A phenylalanine sits on an exposed strand of the target, a diguanylate cyclase from an unclassified Pseudoalteromonas, and a 66-residue minibinder is modelled alongside it. Every structure and binding verdict here is predicted by computer; none has been measured.

Target sequence, possibly a single domain of the protein: MNRHGFHQSVNKLDDKSGFLLIADINNFKSINDRFGHNIGDKVLHRVAQTLKEQVRGSDIVARYVGEKFVIFFPSQDSDQLKLISHRLICSVSALDFSDLNENLTQVTISVGLDKGSVEANHFELLYEKADTLLYKAKSSGKNQFIMGHLERVTV

Starting binder: EVKLKVKRIDNGDFPGLQFLDEDGDVVADRGFFGTSFDDLTEETLKNFDENLEFVRELAEEYEKRR

Predicted starting complex, target first:
């Protein structure tokens, strides 16, 4: 599913509150530089399939831009989302790419997620919140998740 | 200036850090993919806690949302 398909799917939801998760493939430019864009595209495909397999049918998964994947979870349980986030990282790390190239030994992701609304007038803020946390996950060691709890009730 | 507390948390299958405001409410969680807890030392986990720049940046983001 692409960016357009993501927005079509969330617009159909009755309750647009939940967690927005953004995942990014670590060192993806290096993968393309070392192994070529054909292998890079196959890596993107396998990561996308793995993320889809690890979530429920009610969860909305899309490849949003380049090597960024977006998942919306219509769930309010922070403890559940921590377990899911870790499972996504583990599942991608466990993928075997040796059939593509024996030197492509491991692919990992970094994750940022935050709580909010995917309503059209709130989505940009929620995306920016999750993307900021993703950036911090990447800059502070990669291969981790950072989850925000800043569902601030605006007064 | 907003001051966040950092707390180590056991998520069962992985080590984590919690960031709390002055009222004790959780502002953010970090979870790390790594080896088992047996391979992590107190010194290794302490190095995650000493990232003052990360804590300051998170506190600034929290302040903007107030």
């Amino acid at each position: 599913m692409n960016r357009h398909g993501f927005h079509q799917s969330v617009n159909k939801l009755d309750d647009k509150s939940g967690f927005l998760l953004i995942a990014d493939i670590n060192n993806f430019k290096s993968i393309n530089d070392r192994f070529g864009h054909n292998i890079g595209d196959k890596v993107l495909h396998r990561v996308a399939q793995t993320l889809k397999e690890q979530v429920r049918g009610s969860d909305i998964v899309a490849r949003y831009v380049g090597e960024k994947f977006v998942i919306f979870f219509p769930s309010q349980d922070s403890d559940q989302l921590k377990l899911i986030s870790h499972r996504l990282i583990c599942s991608v790390s466990a993928l075997d790419f040796s059939d593509l190239n024996e030197n492509l030994t491991q692919v990992t992701i970094s994750v940022g997620l935050d709580k909010g609304s995917v309503e059209a007038n709130h989505f940009e803020l929620l995306y920016e919140k999750a993307d900021t946390l993703l950036y911090k996950a990447k800059s502070s060691g990669k291969n981790q998740f950072i989850m925000g709890h800043l569902e601030r009730v605006t007064v | 200036e907003v001051k966040l507390k950092v707390k180590r948390i056991d998520n069962g299958d992985f080590p984590g850090l919690q960031f709390l405001d002055e009222d004790g409410d959780v502002v953010a969680d970090r979870g790390f993919f790594g080896t088992s807890f047996d391979d992590l030392t107190e010194e290794t986990l302490k190095n995650f806690d000493e990232n003052l720049e990360f804590v300051r940046e998170l506190a600034e983001e929290y302040e903007k949302r107030r």

The binder's third strand pairs backbone to backbone with the target at Phe145, Met147 and His149. Its loops reach the target helix carrying Lys82 and His86, while its own helix lies near Lys136. Below, residues numbered up to 66 are the binder's, and higher numbers are the target's. Each mutant is compared with the incumbent, the best design so far.

## Mutant 1

Do glutamate in place of Gly16, leucine in place of Ala28 and glutamine in place of Arg30 improve complementarity with the target?

Result: Yes, predicted binding improves greatly. Glu16 forms a salt bridge with Lys82, where glycine offered nothing, and Leu28 reaches hydrophobic Ile146. Gln30 keeps arginine's hydrogen bond to Gln144 but drops the one to Ser140. The backbone at Phe32 and Gly34 also gains hydrogen bonds to His86. The credit cannot be divided, and all three substitutions enter the new incumbent.

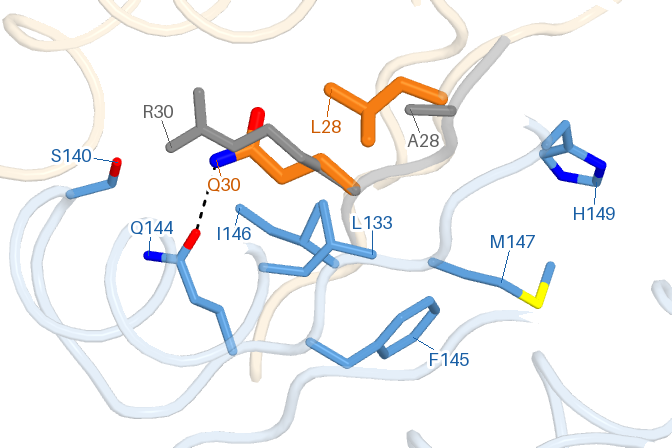
Glutamine in place of Arg30 and leucine in place of Ala28 near Gln144 and Ile146, with old side chains gray, new ones orange and target residues blue. Here and below, any dashes link polar atoms that lie close in one sampled model; the text goes by what most predictions agree on, which may be fewer bonds.

## Mutant 2

Would a binder with histidine in place of Phe14, alanine in place of Val27 and glutamate in place of Asp29 beat the incumbent?

Result: Probably not; it is predicted to fall far short. Phe14 nestles among Lys82, Leu83, His86 and Phe145, whereas the more polar histidine retains only His86. Ala27 loses Val153, while Glu29 preserves the salt bridge to Lys82. The thinner hydrophobic contact may be responsible.

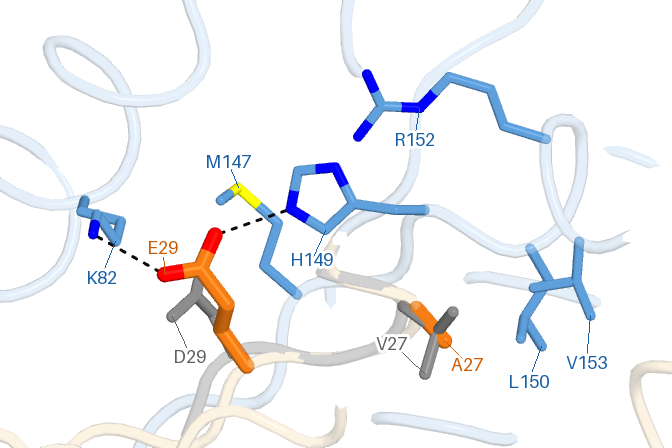
Glutamate in place of Asp29 and alanine in place of Val27, with target Lys82, Met147, His149 and Val153.

## Mutant 3

Is binding tighter, looser or the same with histidine in place of Tyr62?

Result: Looser, by prediction. On the binder's helix, Tyr62 only grazes Leu150; histidine rests against it and hydrogen-bonds to the backbone of Glu151. These local gains do not explain the decline, though Asp13, Phe14 and Phe32 all lose contacts with the Lys82 helix.

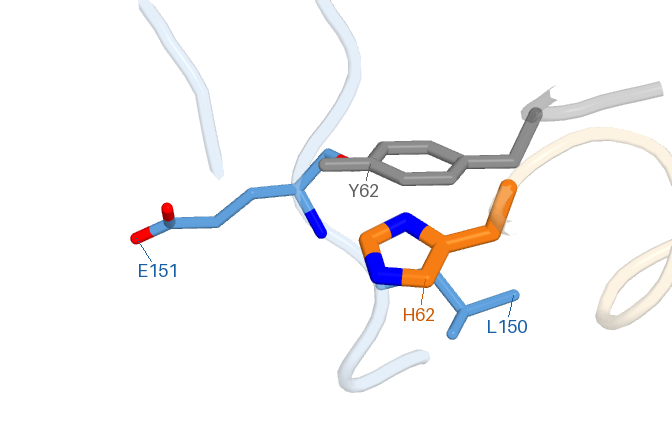
Histidine in place of Tyr62 beside target Leu150 and Glu151, with the old binder overlaid on the new pose.

## Mutant 4

How do tryptophan in place of Val26, serine in place of Phe33 and aspartate in place of Asn51 affect binding strength?

Result: Predicted strength decreases sharply, and the binder cannot be placed reliably. In the incumbent, Val26 touches His149, Asn51 skims Lys136 and Ser140, and Phe33 covers Ile89, Cys90, Ser93 and Asn143. Small, polar serine plausibly leaves that partly hydrophobic patch bare, but there are no trustworthy contacts to check.

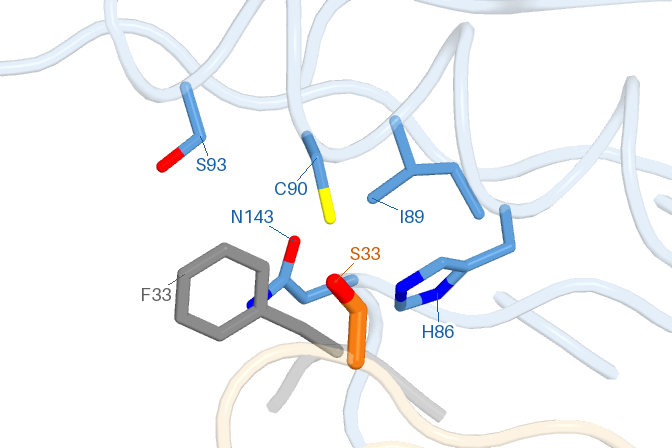
Serine in place of Phe33, with target Ile89, Cys90, Ser93 and Asn143.

## Mutant 5

Do histidine in place of Phe14, valine in place of Leu58 and serine in place of Glu63 make a weaker or stronger partner?

Result: Much weaker, the prediction suggests. His14 again keeps only His86. On the binder's helix, the shorter Val58 lets go of Leu150, and Ser63 loses Val155. Both His14 mutants fare badly, hinting that this pocket prefers phenylalanine, although neither isolates the substitution.

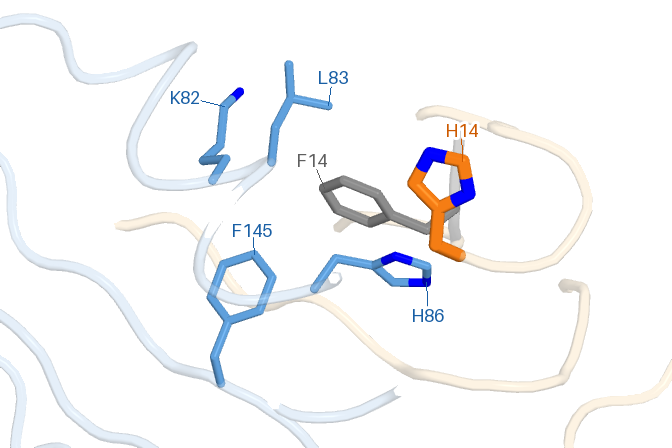
Histidine in place of Phe14 among target Lys82, Leu83, His86 and Phe145.

## Mutant 6

What is the likely effect of isoleucine in place of Asp29, isoleucine in place of Phe33 and leucine in place of Phe54?

Result: A gain in predicted binding. Ile29 gives up a salt bridge to Lys82 but keeps its backbone bond and contact with Met147. Ile33 still covers Ile89, Cys90 and Asn143, while Leu54 largely withdraws from the Lys136 helix. Elsewhere, Tyr62 gains a hydrogen bond to Asp114 and Arg66 meets Leu150.

Isoleucine suits strands, and Glu16 already pairs with Lys82, which may make the aspartate dispensable. No single cause is established, and all three substitutions carry forward.

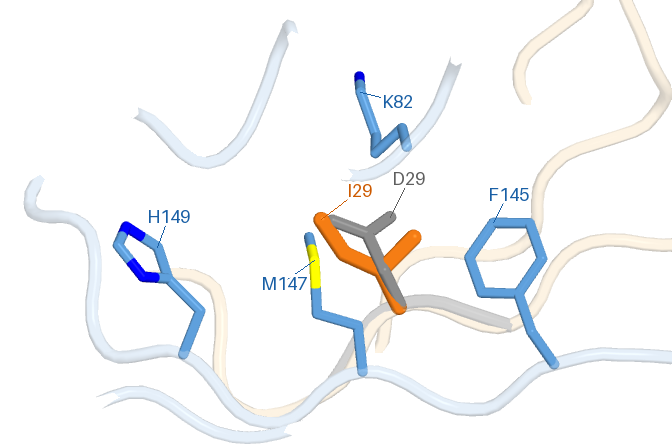
Isoleucine in place of Asp29, with target Lys82, Phe145, Met147 and His149.

## Mutant 7

Does leucine in place of Val27 improve the fit to the target?

Result: Yes, modelled binding improves. This strand position keeps its backbone bond to His149, and the longer side chain now reaches Leu150. That hydrophobic contact probably accounts for the gain, even though Leu28 slips off Leu133. Leu27 joins the incumbent.

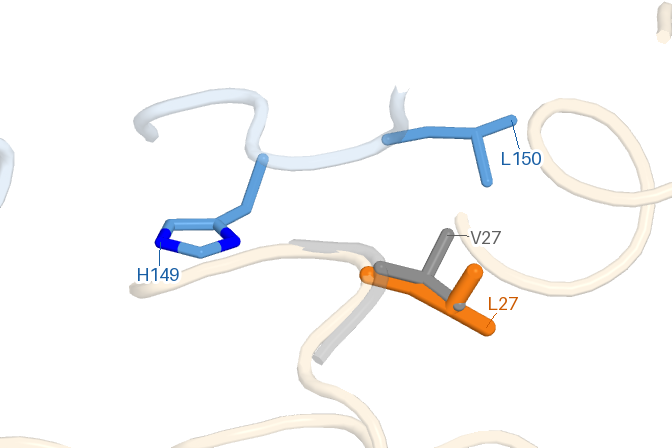
Leucine in place of Val27 beside target His149 and Leu150.

## Mutant 8

If built, would a mutant with methionine in place of Glu1, lysine in place of Thr44 and histidine in place of Tyr62 outdo the incumbent?

Result: Probably not; it is expected to trail badly. Position 1 stays clear of the target, and Lys44 adds a hydrogen bond from its loop to the backbone of Lys142. His62, however, loses tyrosine's hold on Asp114 and Leu150, making it a reasonable suspect.

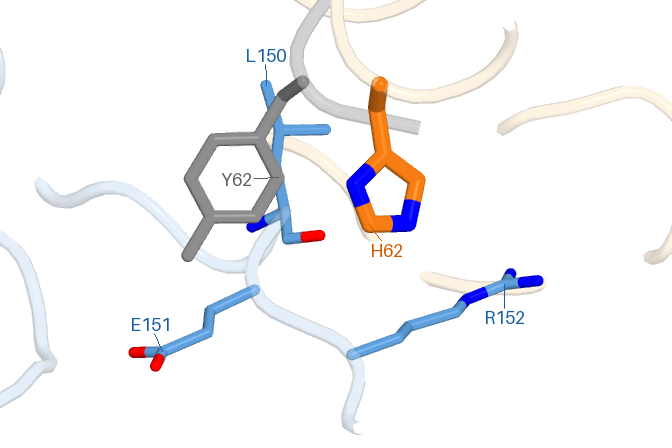
Histidine in place of Tyr62 near target Leu150, Glu151 and Arg152, with the old binder overlaid on the new pose.

## Mutant 9

What is the verdict on histidine in place of Tyr62, alone in the present incumbent: tighter, looser or the same?

Result: Looser in the model. Histidine only brushes Asp114 and Leu150, and the hydrogen bond to Asp114 disappears. Tyrosine's longer reach seems useful, but that bond cannot be the whole story, since histidine also loses in mutant 3, before the bond exists.

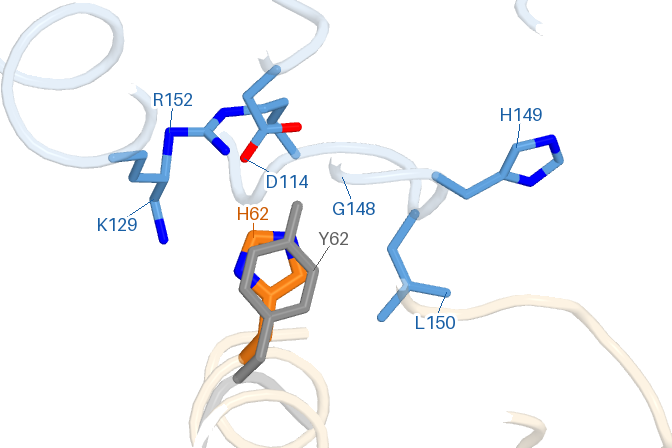
Histidine in place of Tyr62, with target Asp114, Lys129 and Leu150.

## Mutant 10

What impact do lysine in place of Thr44, alanine in place of Asn51 and histidine in place of Tyr62 have on binding strength?

Result: Computed strength drops steeply, and no dependable arrangement of the complex emerges. Alanine cannot make Asn51's side-chain hydrogen bond to the backbone of Ser140, and histidine is already unfavorable at 62. The binder's helix may thus lose two anchors at once.

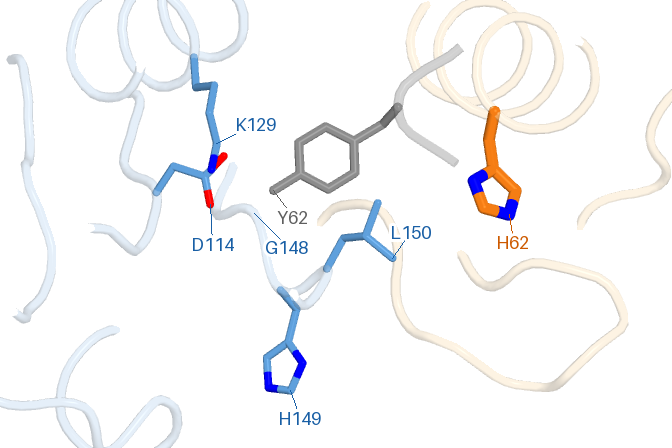
Histidine in place of Tyr62 near target Asp114 and Leu150, with the mutant overlaid on the incumbent's pose.

## Mutant 11

Is the mutant with threonine in place of Ala59 a weaker or stronger partner?

Result: Far weaker, it appears from the prediction. Neither residue makes steady contact with the target, so local contacts offer no explanation. Branched threonine suits a helix less well than alanine and may disturb the binder's fold. At a distance, Asp13 and Phe14 lose Leu83, and Ile29 loses Phe145.

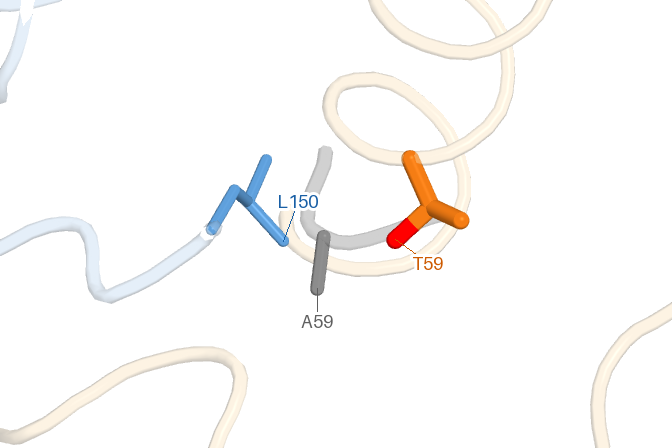
Threonine in place of Ala59, with target Leu150 and the old binder overlaid on the new pose.

## Mutant 12

What is likely to follow from methionine in place of Ile29, tryptophan in place of Leu54 and tryptophan in place of Arg66?

Result: A large loss in predicted binding. Met29 trades His149 for Lys82, Trp54 leans on Lys136, and Trp66 leaves Leu150 for Leu125 and Lys129. Meanwhile, Phe32 and Gly34 lose their bonds to His86. The added bulk may pull the binder out of its seat.

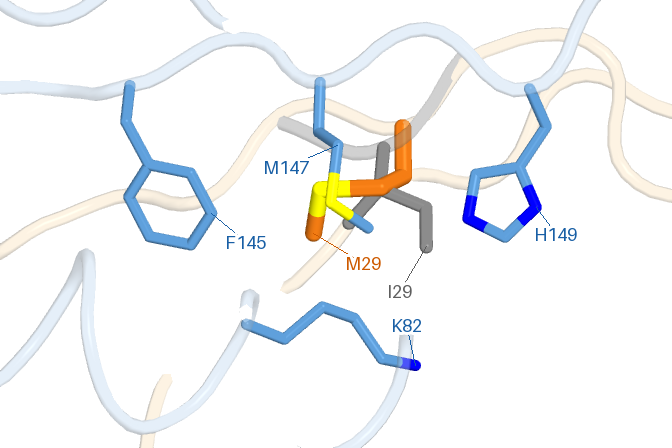
Methionine in place of Ile29 among target Lys82, Phe145, Met147 and His149.

## Mutant 13

Do histidine in place of Asp13, glutamate in place of Asp38 and histidine in place of Tyr62 improve complementarity?

Result: No, predicted binding worsens markedly. Position 13 still touches Leu83, and position 38 remains outside the interface. His62 keeps Leu150 but loses Asp114. The drop exceeds that for histidine at 62 alone, so the two loop substitutions may add a cost that their own contacts do not reveal.

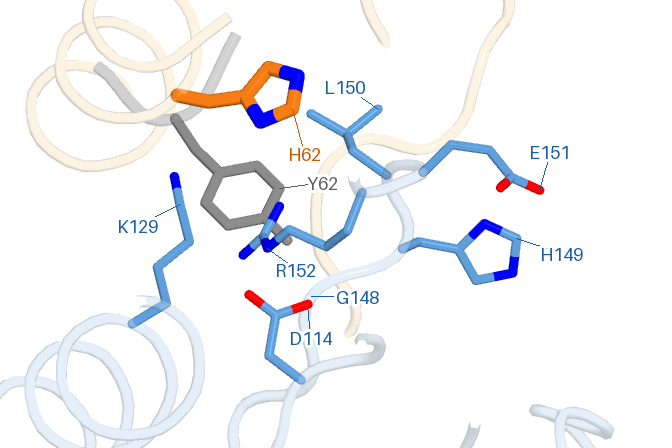
Histidine in place of Tyr62, with target Asp114, Leu150 and Glu151.

## Mutant 14

Would lysine in place of Arg8, histidine in place of Asp13 and lysine in place of Thr44 give a binder that beats the incumbent?

Result: Probably not; the model puts it far behind. Position 8, on the first strand, stays off the target, His13 keeps Leu83, and Lys44 again bonds to the Lys142 backbone. None of this explains the loss, but farther away Ile29 leaves Phe145 and the backbone bonds to His86 break.

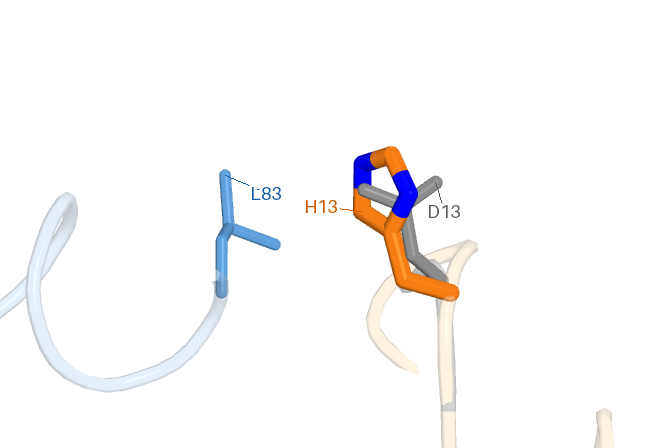
Histidine in place of Asp13 beside target Leu83.

## Mutant 15

Tighter, looser or the same: how does binding compare with alanine in place of Leu28, aspartate in place of Ile29 and phenylalanine in place of Ile33?

Result: Much looser, as computed. All three restore starting residues. Asp29 regains its salt bridge to Lys82 but loses Phe145, Ala28 no longer skims Leu133 or Ile146, and Phe33 adds Cys90 and Ser93. The binder shifts on the target, suggesting that the aliphatic trio seats the strand better.

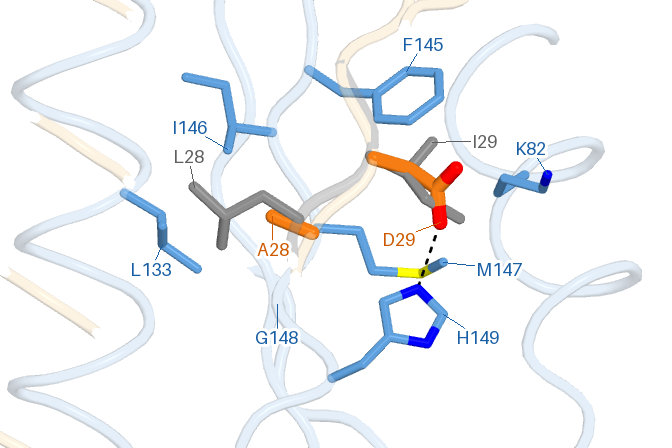
Aspartate in place of Ile29 and alanine in place of Leu28, with target Lys82, Phe145, Ile146 and Met147.

## Mutant 16

How does binding strength respond to asparagine in place of Glu16, alanine in place of Leu28 and methionine in place of Ile33?

Result: Predicted strength decreases greatly. Neutral Asn16 loses the salt bridge and all contact with Lys82, and Ala28 again falls short of Ile146. Met33 keeps Ile89 and Asn143 and adds Cys90. The lost charge pair and the smaller side chain at 28 are the likelier causes, despite a new bridge from Glu50 to Lys136.

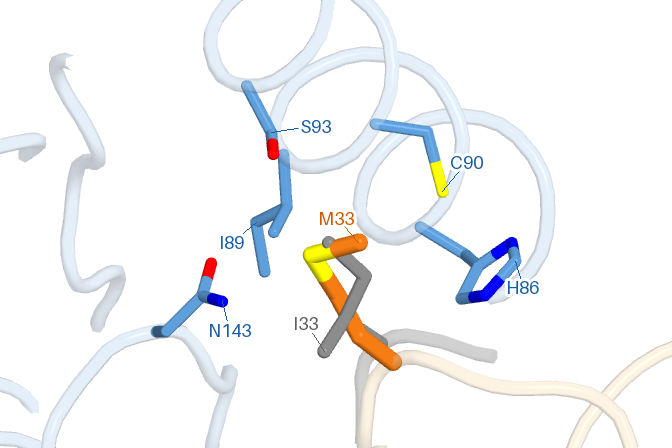
Methionine in place of Ile33, with target Ile89, Cys90 and Asn143.

## Mutant 17

Do tryptophan in place of Leu27, methionine in place of Gln30 and valine in place of Arg66 yield a weaker or stronger partner?

Result: Much weaker, according to the model. Trp27 keeps the backbone bond to His149, but both it and Val66 lose Leu150. Met30 stays against Ile146 without glutamine's hydrogen bond to Gln144. Any of these losses could contribute.

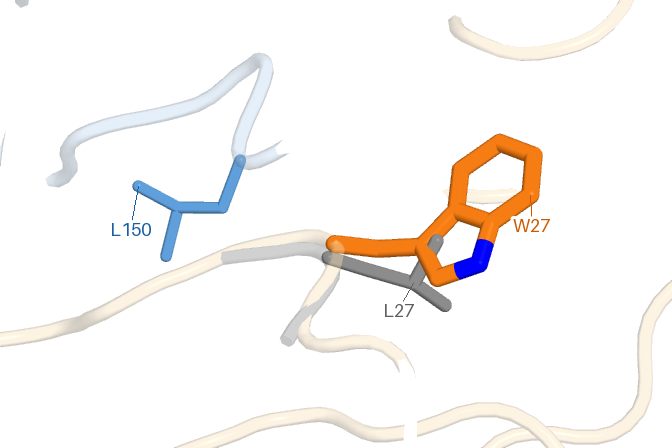
Tryptophan in place of Leu27 near target Leu150.

## What the target wants

The best design is mutant 7, which combines the substitutions of mutants 1, 6 and 7 and is predicted to bind far better than the start, with a confidently modelled interface.

Final binder: EVKLKVKRIDNGDFPELQFLDEDGDVLLIQGFIGTSFDDLTEETLKNFDENLELVRELAEEYEKRR

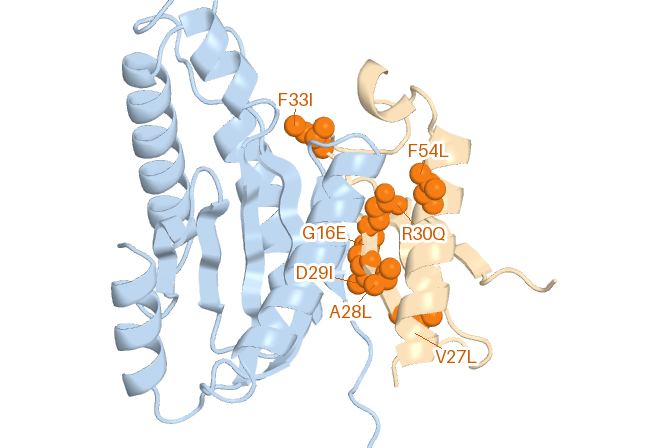
The final complex, with the target pale blue, the binder pale orange and side chains that differ from the start as orange spheres.

The predictions favor a binder strand whose backbone at 27, 29 and 31 pairs with the target's His149, Met147 and Phe145. Along it they favor aliphatic side chains: Leu27 against Leu150, Leu28 near Ile146, Ile29 over Phe145 and Met147, and Ile33 by Ile89. Gln30 supplies a polar partner for Gln144.

On one flank, they favor aromatic Phe14 in the pocket beside Phe145, acidic Glu16 facing Lys82, and backbone bonds from 32 and 34 to His86. On the other, they favor Tyr62 reaching Asp114 and Leu150, Asn51 bonding to Ser140, and a helix that keeps Ala59.

Only Leu27, Tyr62 and Ala59 are supported by single substitutions; the rest is inferred from groups and contacts. The predictions argue most clearly against histidine at 62 and threonine at 59, and more tentatively against histidine at 14, alanine at 28, serine at 33 and added tryptophans. They also warn against a new contact that comes at the expense of the binder's grip around His86 and Phe145.